# Editing a nanobody against a Tox-ART-HYD1 domain-containing protein

The site on this Tox-ART-HYD1 domain-containing protein poses a mixed chemical problem. Hydrophobic side chains from a helix and neighbouring strands lie among arginines and glutamates, so a binder must cover nonpolar surface while accommodating both charges.

Target sequence: MIVYHYTSEKAYNQIMRTREFYPSFFSTALDAAYGEGWYFTDLPPSSSDKELYQLWGQPVPERVKRYLMFDIDESLLQNTRTHVYRLPLETIEGRILKLNLRYTLQRRIVIRFIEGGER

Starting nanobody: QVQLVESGGGLVQAGGSLRLSCAASGSIFSTSDLGWYRQAPGKQRELVAAIKSDGKTEYADSVKGRFTISRDNAKNTVYLQMNSLKPGDTAVYYCNLEHKRGVKFRIYWGQGTQVTVSS

Structure prediction before any mutation:
Amino acid sequence: MIVYHYTSEKAYNQIMRTREFYPSFFSTALDAAYGEGWYFTDLPPSSSDKELYQLWGQPVPERVKRYLMFDIDESLLQNTRTHVYRLPLETIEGRILKLNLRYTLQRRIVIRFIEGGER
Amino acid sequence: QVQLVESGGGLVQAGGSLRLSCAASGSIFSTSDLGWYRQAPGKQRELVAAIKSDGKTEYADSVKGRFTISRDNAKNTVYLQMNSLKPGDTAVYYCNLEHKRGVKFRIYWGQGTQVTVSS
Repeated sequence: MIVYHYTSEKAYNQIMRTREFYPSFFSTALDAAYGEGWYFTDLPPSSSDKELYQLWGQPVPERVKRYLMFDIDESLLQNTRTHVYRLPLETIEGRILKLNLRYTLQRRIVIRFIEGGER
Repeated sequence: QVQLVESGGGLVQAGGSLRLSCAASGSIFSTSDLGWYRQAPGKQRELVAAIKSDGKTEYADSVKGRFTISRDNAKNTVYLQMNSLKPGDTAVYYCNLEHKRGVKFRIYWGQGTQVTVSS
């Protein structure tokens, strides 16, 4: 499925420089029970700021300026709440998701980075 | 939309040579960075060689001095000359194209070509 990670200009530039996407927590207490991982939404960059802010339950203008777009096999994702998906930390050997790699399972591509950009 | 098609893979004896080609469709080749990656069964995909749009090259330590990446912008084609091949070079080889336009960044992948080095 196509999923997105929204981030700041600073974090985006760092990820683009290194090609390394480190795990984190989503910023709400509701996600704390699921733990560290890579968090995504199915809400596309064409979504309004208001729609994206609902993911955090508050306005977060600095956190929605840039996006990373992935295609991830739905079987690898945990739907933690409406529009929020977690890729578990143990899914990626070495605990760093590399943008310039395609991840395979049984010769099938299951994770790939597609593009990043601004909203 | 960019399509990438690899060719030139096959079976070769250790010490032999192969030349891989990757042809790109579309108009963004000359302003893009190109790379060759490989993945052996049960192993992580790794960078083999990269060539930037400005001609700067990078190589994995395991292939330095044996492999040469080059590009022909007039033919929209990137090459990997592989010399002194070893059984450990056996893998599926993939080309990729990385295109940056301002903040926007996108990665395209080929389907792969098998290289098998027999002892």

All structures and binding changes are computed, and none is confirmed by measurement. Numbering is sequential along each chain, rather than following an antibody scheme.

Initially, the binder's CDR3 loop pairs its backbone with target Ile114 and Gly116, while its framework meets target Asn100, Leu101, Arg102 and Thr104. This design is the first lead, and each step edits the current lead. Edits lie in CDR3 unless noted.

## Step 1: V103G/K104R/I107Y

The V103G/K104R/I107Y variant is predicted to engage the target far less strongly than the current lead. No reliable complex emerges. Glycine removes the side chain resting on target Glu118, and tyrosine may crowd target Phe113, where binder Ile107 packs.

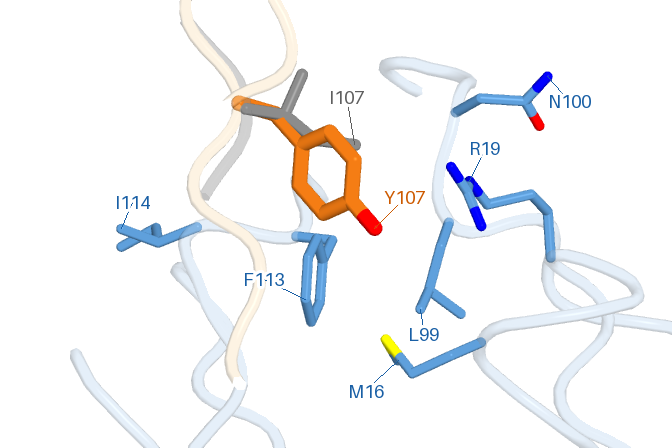
I107Y overlaid on the lead's pose near target Asn100, Phe113 and Ile114, with the old side chain gray, the new one orange and target residues blue. The close-ups each come from a single predicted structure, whose polar contacts are dashed; the discussion ignores those that don't recur across predictions.

## Step 2: V103Y/R106V

V103Y/R106V brings a large predicted loss in complex formation. Its placement is uncertain. Valine cannot keep binder Arg106's salt bridge to target Glu115, and tyrosine may be too bulky beside target Glu118.

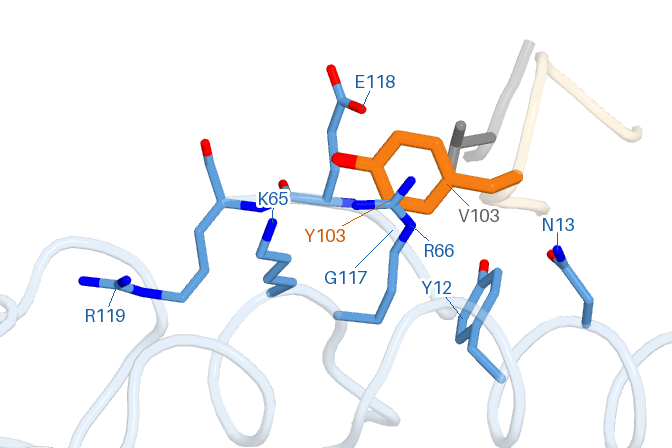
V103Y overlaid on the lead's pose near target Tyr12, Arg66 and Glu118.

## Step 3: D54T/V103G/K104R

With D54T/V103G/K104R, predicted binding is severely compromised. Binder Asp54, in CDR2, has no steady target contact, so suspicion falls on the pair shared with step 1. Glycine may loosen the loop, and arginine may not reproduce binder Lys104's salt bridge to target Glu115. No dependable pose is available to check this.

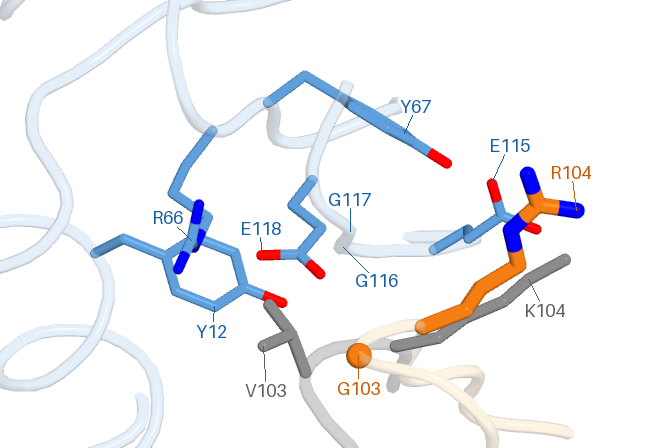
V103G/K104R near target Tyr12, Glu115 and Glu118.

## Step 4: V103P/F105W

On this prediction, V103P/F105W makes binding stronger. Binder Phe105 lies against target Met16, Arg19 and Phe113. Tryptophan keeps these contacts and also reaches target Tyr12, Ile15, Leu68 and Leu99, suggesting that its larger ring fills a hydrophobic pocket more completely. Binder Pro103 retains the backbone hydrogen bond to target Tyr12, adds packing on target Arg66 and may stiffen the loop.

Binder Lys100 gains a hydrogen bond to the target Met16 backbone, while binder Lys104 loses its salt bridge. Both edits are carried forward.

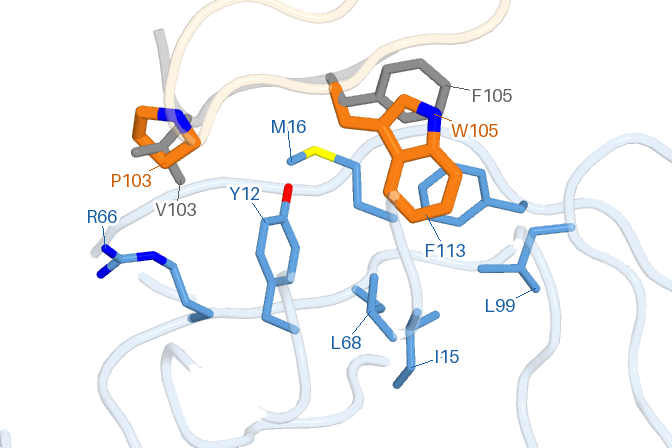
V103P/F105W among target Tyr12, Ile15, Met16, Arg66, Leu68, Leu99 and Phe113.

## Step 5: E98K/G102L

E98K/G102L seems to diminish predicted affinity sharply. Binder Glu98 forms a salt bridge with target Arg19, which lysine would probably repel. Leucine adds bulk where binder Gly102 only grazes target Met16. The variant has no well-defined pose.

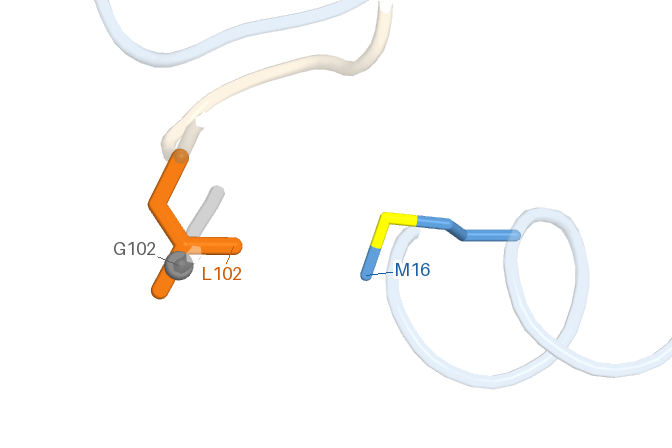
G102L overlaid on the lead's pose beside target Met16.

## Step 6: E98G/W105R

Modelled binding by E98G/W105R trails the current lead's by a wide margin. The complex is unresolved, but glycine removes the partner of target Arg19, and arginine would bring charge into the largely nonpolar pocket that holds binder Trp105.

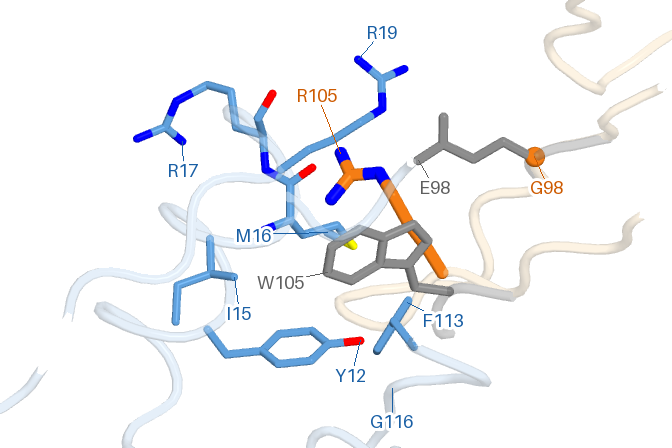
E98G/W105R overlaid on the lead's pose near target Met16, Arg19 and Phe113.

## Step 7: E98W/K100T

The E98W/K100T variant is expected to engage the target much less strongly than the current lead. It finds no convincing position. Tryptophan cannot balance the charge on target Arg19, and threonine is probably too short to replace binder Lys100 against target Met16.

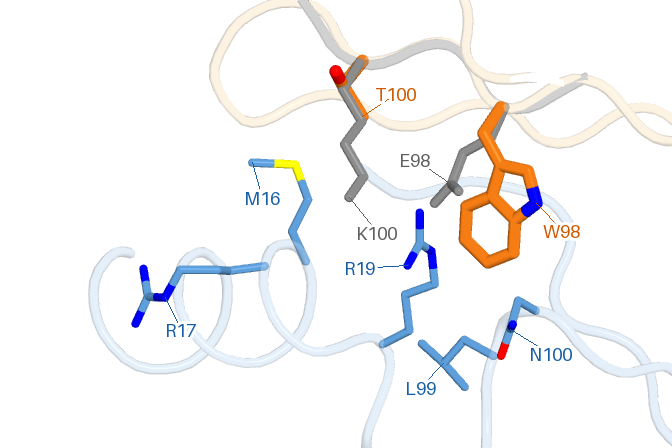
E98W/K100T overlaid on the lead's pose near target Met16 and Arg19.

## Step 8: G102H/K104A

G102H/K104A causes a steep computed loss in complex formation. No trustworthy pose results. Both original residues only brush the target, near its Met16, so their contacts do not explain the loss.

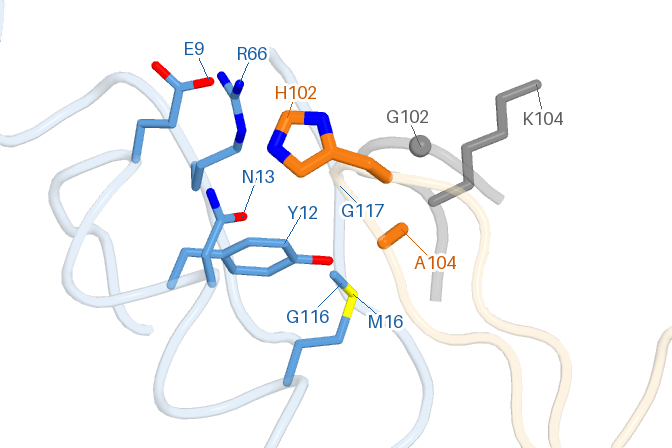
G102H/K104A overlaid on the lead's pose near target Tyr12, Asn13 and Met16.

## Step 9: G102A/P103S/R106Y

If G102A/P103S/R106Y were made, binding would probably be badly compromised. The model cannot place this variant with confidence. Serine gives up the proline ring that rests on target Arg66 and Glu118, and tyrosine forfeits the salt bridge to target Glu115.

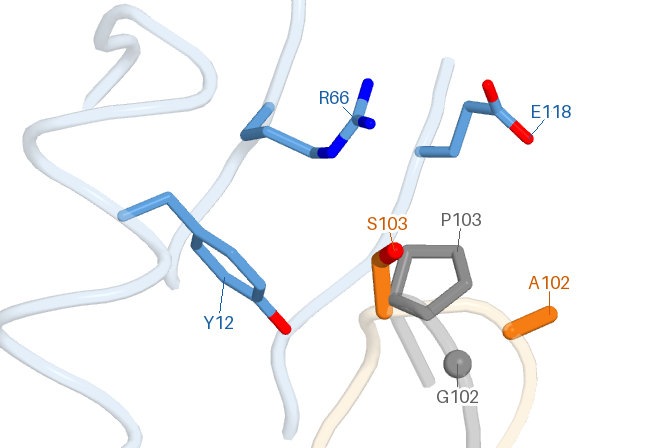
G102A/P103S overlaid on the lead's pose near target Tyr12, Arg66 and Glu118.

## Step 10: P103N/K104R

On this prediction, P103N/K104R makes binding much weaker. Binder Asn103 keeps the contacts with target Tyr12 and Arg66 and trades packing on target Glu118 for a hydrogen bond. Binder Arg104, like the lysine, scarcely meets the target. These small differences do not account for the drop.

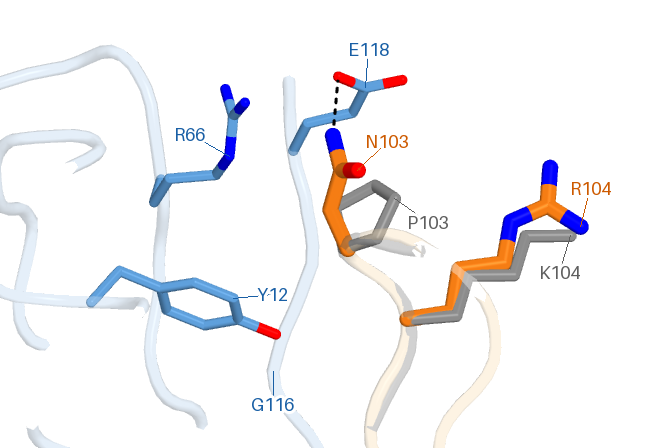
P103N/K104R near target Tyr12, Arg66, Gly116 and Glu118.

## Step 11: R101S/P103T/I107L

R101S/P103T/I107L seems to enhance predicted affinity. Binder residue 101 has no steady contact before or after. Binder Thr103 keeps target Tyr12 and Glu118 but loses Arg66, and binder Leu107 preserves isoleucine's packing and backbone pairing. Binder framework Tyr37 gains packing on target Asn100. The contacts offer little explanation, though removing an arginine might help near a site with several of its own. All three edits are carried forward.

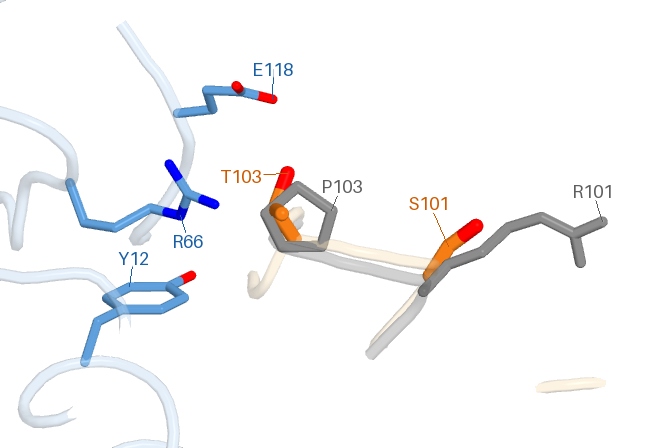
R101S/P103T with target Tyr12, Arg66 and Glu118.

## Step 12: K56T/W105F

Predicted binding by K56T/W105F falls far behind that of the current lead. Binder residue 56, in CDR2, makes no steady contact in either form, which points to the smaller ring as the likely cause. Binder Phe105 no longer packs against target Tyr12, Ile15, Leu68 or Leu99, and binder Lys100 loses target Met16. The salt bridge from binder Lys104 to target Glu115 returns but apparently cannot compensate.

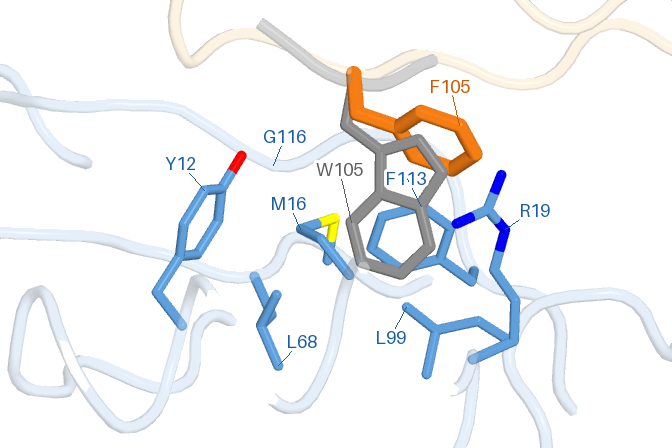
W105F among target Tyr12, Met16, Leu68, Leu99 and Phe113.

## Step 13: D33T/E98M

The D33T/E98M variant is predicted to engage the target far more weakly than the current lead. Its pose is unsettled. Both edits remove negative charge near target Arg19, which binder Asp33 in CDR1 skims and binder Glu98 holds in a salt bridge.

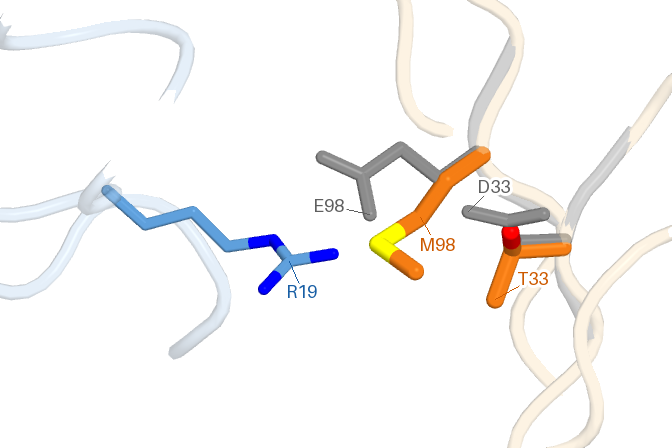
D33T/E98M overlaid on the lead's pose near target Arg19.

## Step 14: G102N/T103P

G102N/T103P yields a predicted gain in complex formation. Where glycine only grazes target Met16, binder Asn102 packs against it and hydrogen-bonds to target Asn13, suggesting that a small amide suits this face of the helix. Binder Pro103 recovers packing on target Arg66, while binder Leu107 loses its packing on target Asn100. Both edits are carried forward.

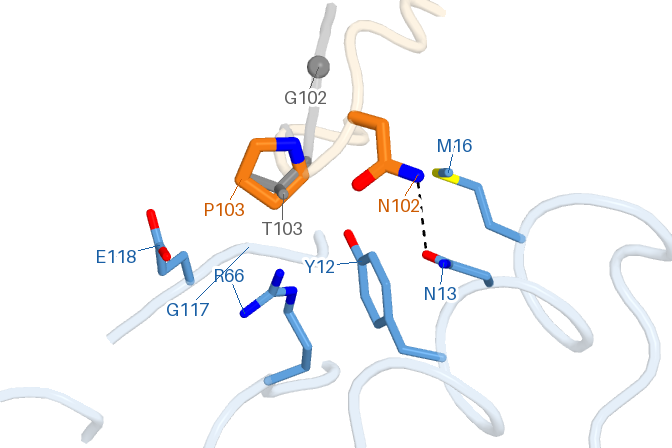
G102N/T103P near target Asn13, Met16, Arg66 and Glu118.

## Step 15: K100Q/P103V

With K100Q/P103V, binding would probably be greatly compromised. No credible pose emerges. Glutamine removes a like charge near target Arg19 but may not reproduce binder Lys100's hold on target Met16. Valine, as in the starting design, may miss target Arg66.

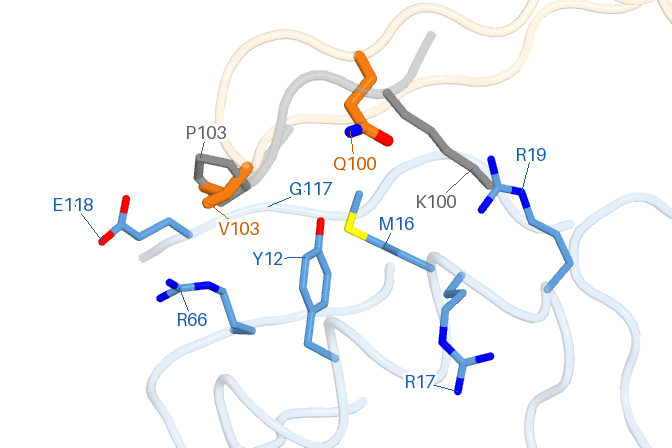
K100Q/P103V near target Met16, Arg19, Arg66 and Glu118.

## Step 16: P103Q/W105L

On this prediction, P103Q/W105L makes binding far weaker. Binder Gln103 keeps the backbone bond to target Tyr12 but loses packing on target Arg66 and Glu118. Binder Leu105, like phenylalanine, packs only on target Met16, Arg19 and Phe113, apparently underfilling the pocket. As in step 12, binder Lys100 loses target Met16 and binder Lys104 regains its salt bridge.

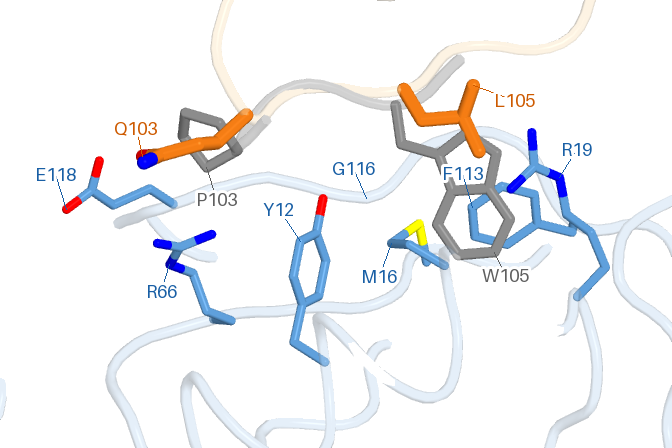
P103Q/W105L near target Tyr12, Met16, Arg66 and Phe113.

## Step 17: W105M/R106W

W105M/R106W seems to reduce predicted affinity heavily. The complex cannot be modelled reliably. Methionine lacks the broad ring that fills the pocket, and tryptophan at binder position 106 cannot form a salt bridge with target Glu115.

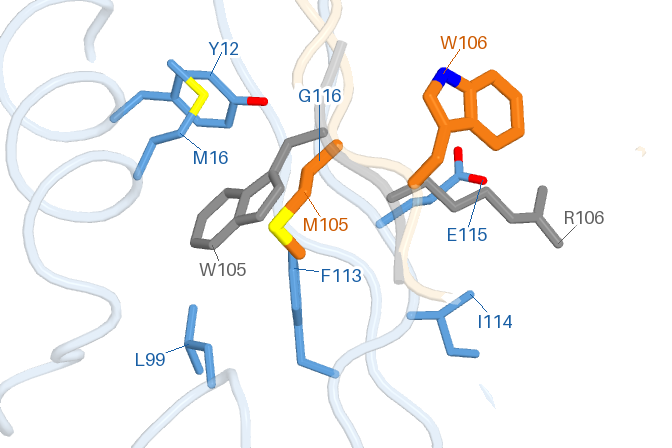
W105M/R106W overlaid on the lead's pose near target Met16, Phe113 and Glu115.

## The resulting design

The best design, from step 14, carries R101S/G102N/V103P/F105W/I107L. It is predicted to bind far better than the starting nanobody, and its interface is modelled with confidence.

Final sequence: QVQLVESGGGLVQAGGSLRLSCAASGSIFSTSDLGWYRQAPGKQRELVAAIKSDGKTEYADSVKGRFTISRDNAKNTVYLQMNSLKPGDTAVYYCNLEHKSNPKWRLYWGQGTQVTVSS

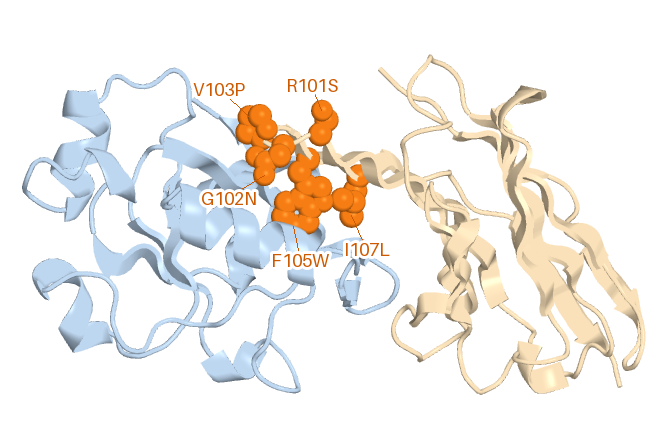
The final complex, with the target pale blue, the binder pale orange and side chains that differ from the start as orange spheres.

## What the target wants

The predictions favor tryptophan at binder position 105, filling the pocket lined by target Tyr12, Ile15, Met16, Leu68, Leu99 and Phe113. On either side, they favor an acid at binder 98 for target Arg19 and arginine at binder 106 for target Glu115. Binder Lys100 and Asn102 hydrogen-bond to the target helix, proline or threonine suits binder 103, and an aliphatic residue at binder 107 covers target Phe113. The CDR3 backbone pairs with target Ile114 and Gly116, while binder framework Tyr37, Gln39, Gln44, Arg45 and Trp109, none of them edited, cover the target stretch from Asn100 to Thr104.

The predictions disfavor smaller or charged residues at binder 105, loss of the charge at 98 or 106, and glycine at 103. Every variant that replaces binder Lys104 also fares poorly, although the final contacts do not show why. Because each step combines edits, all these preferences remain inferences.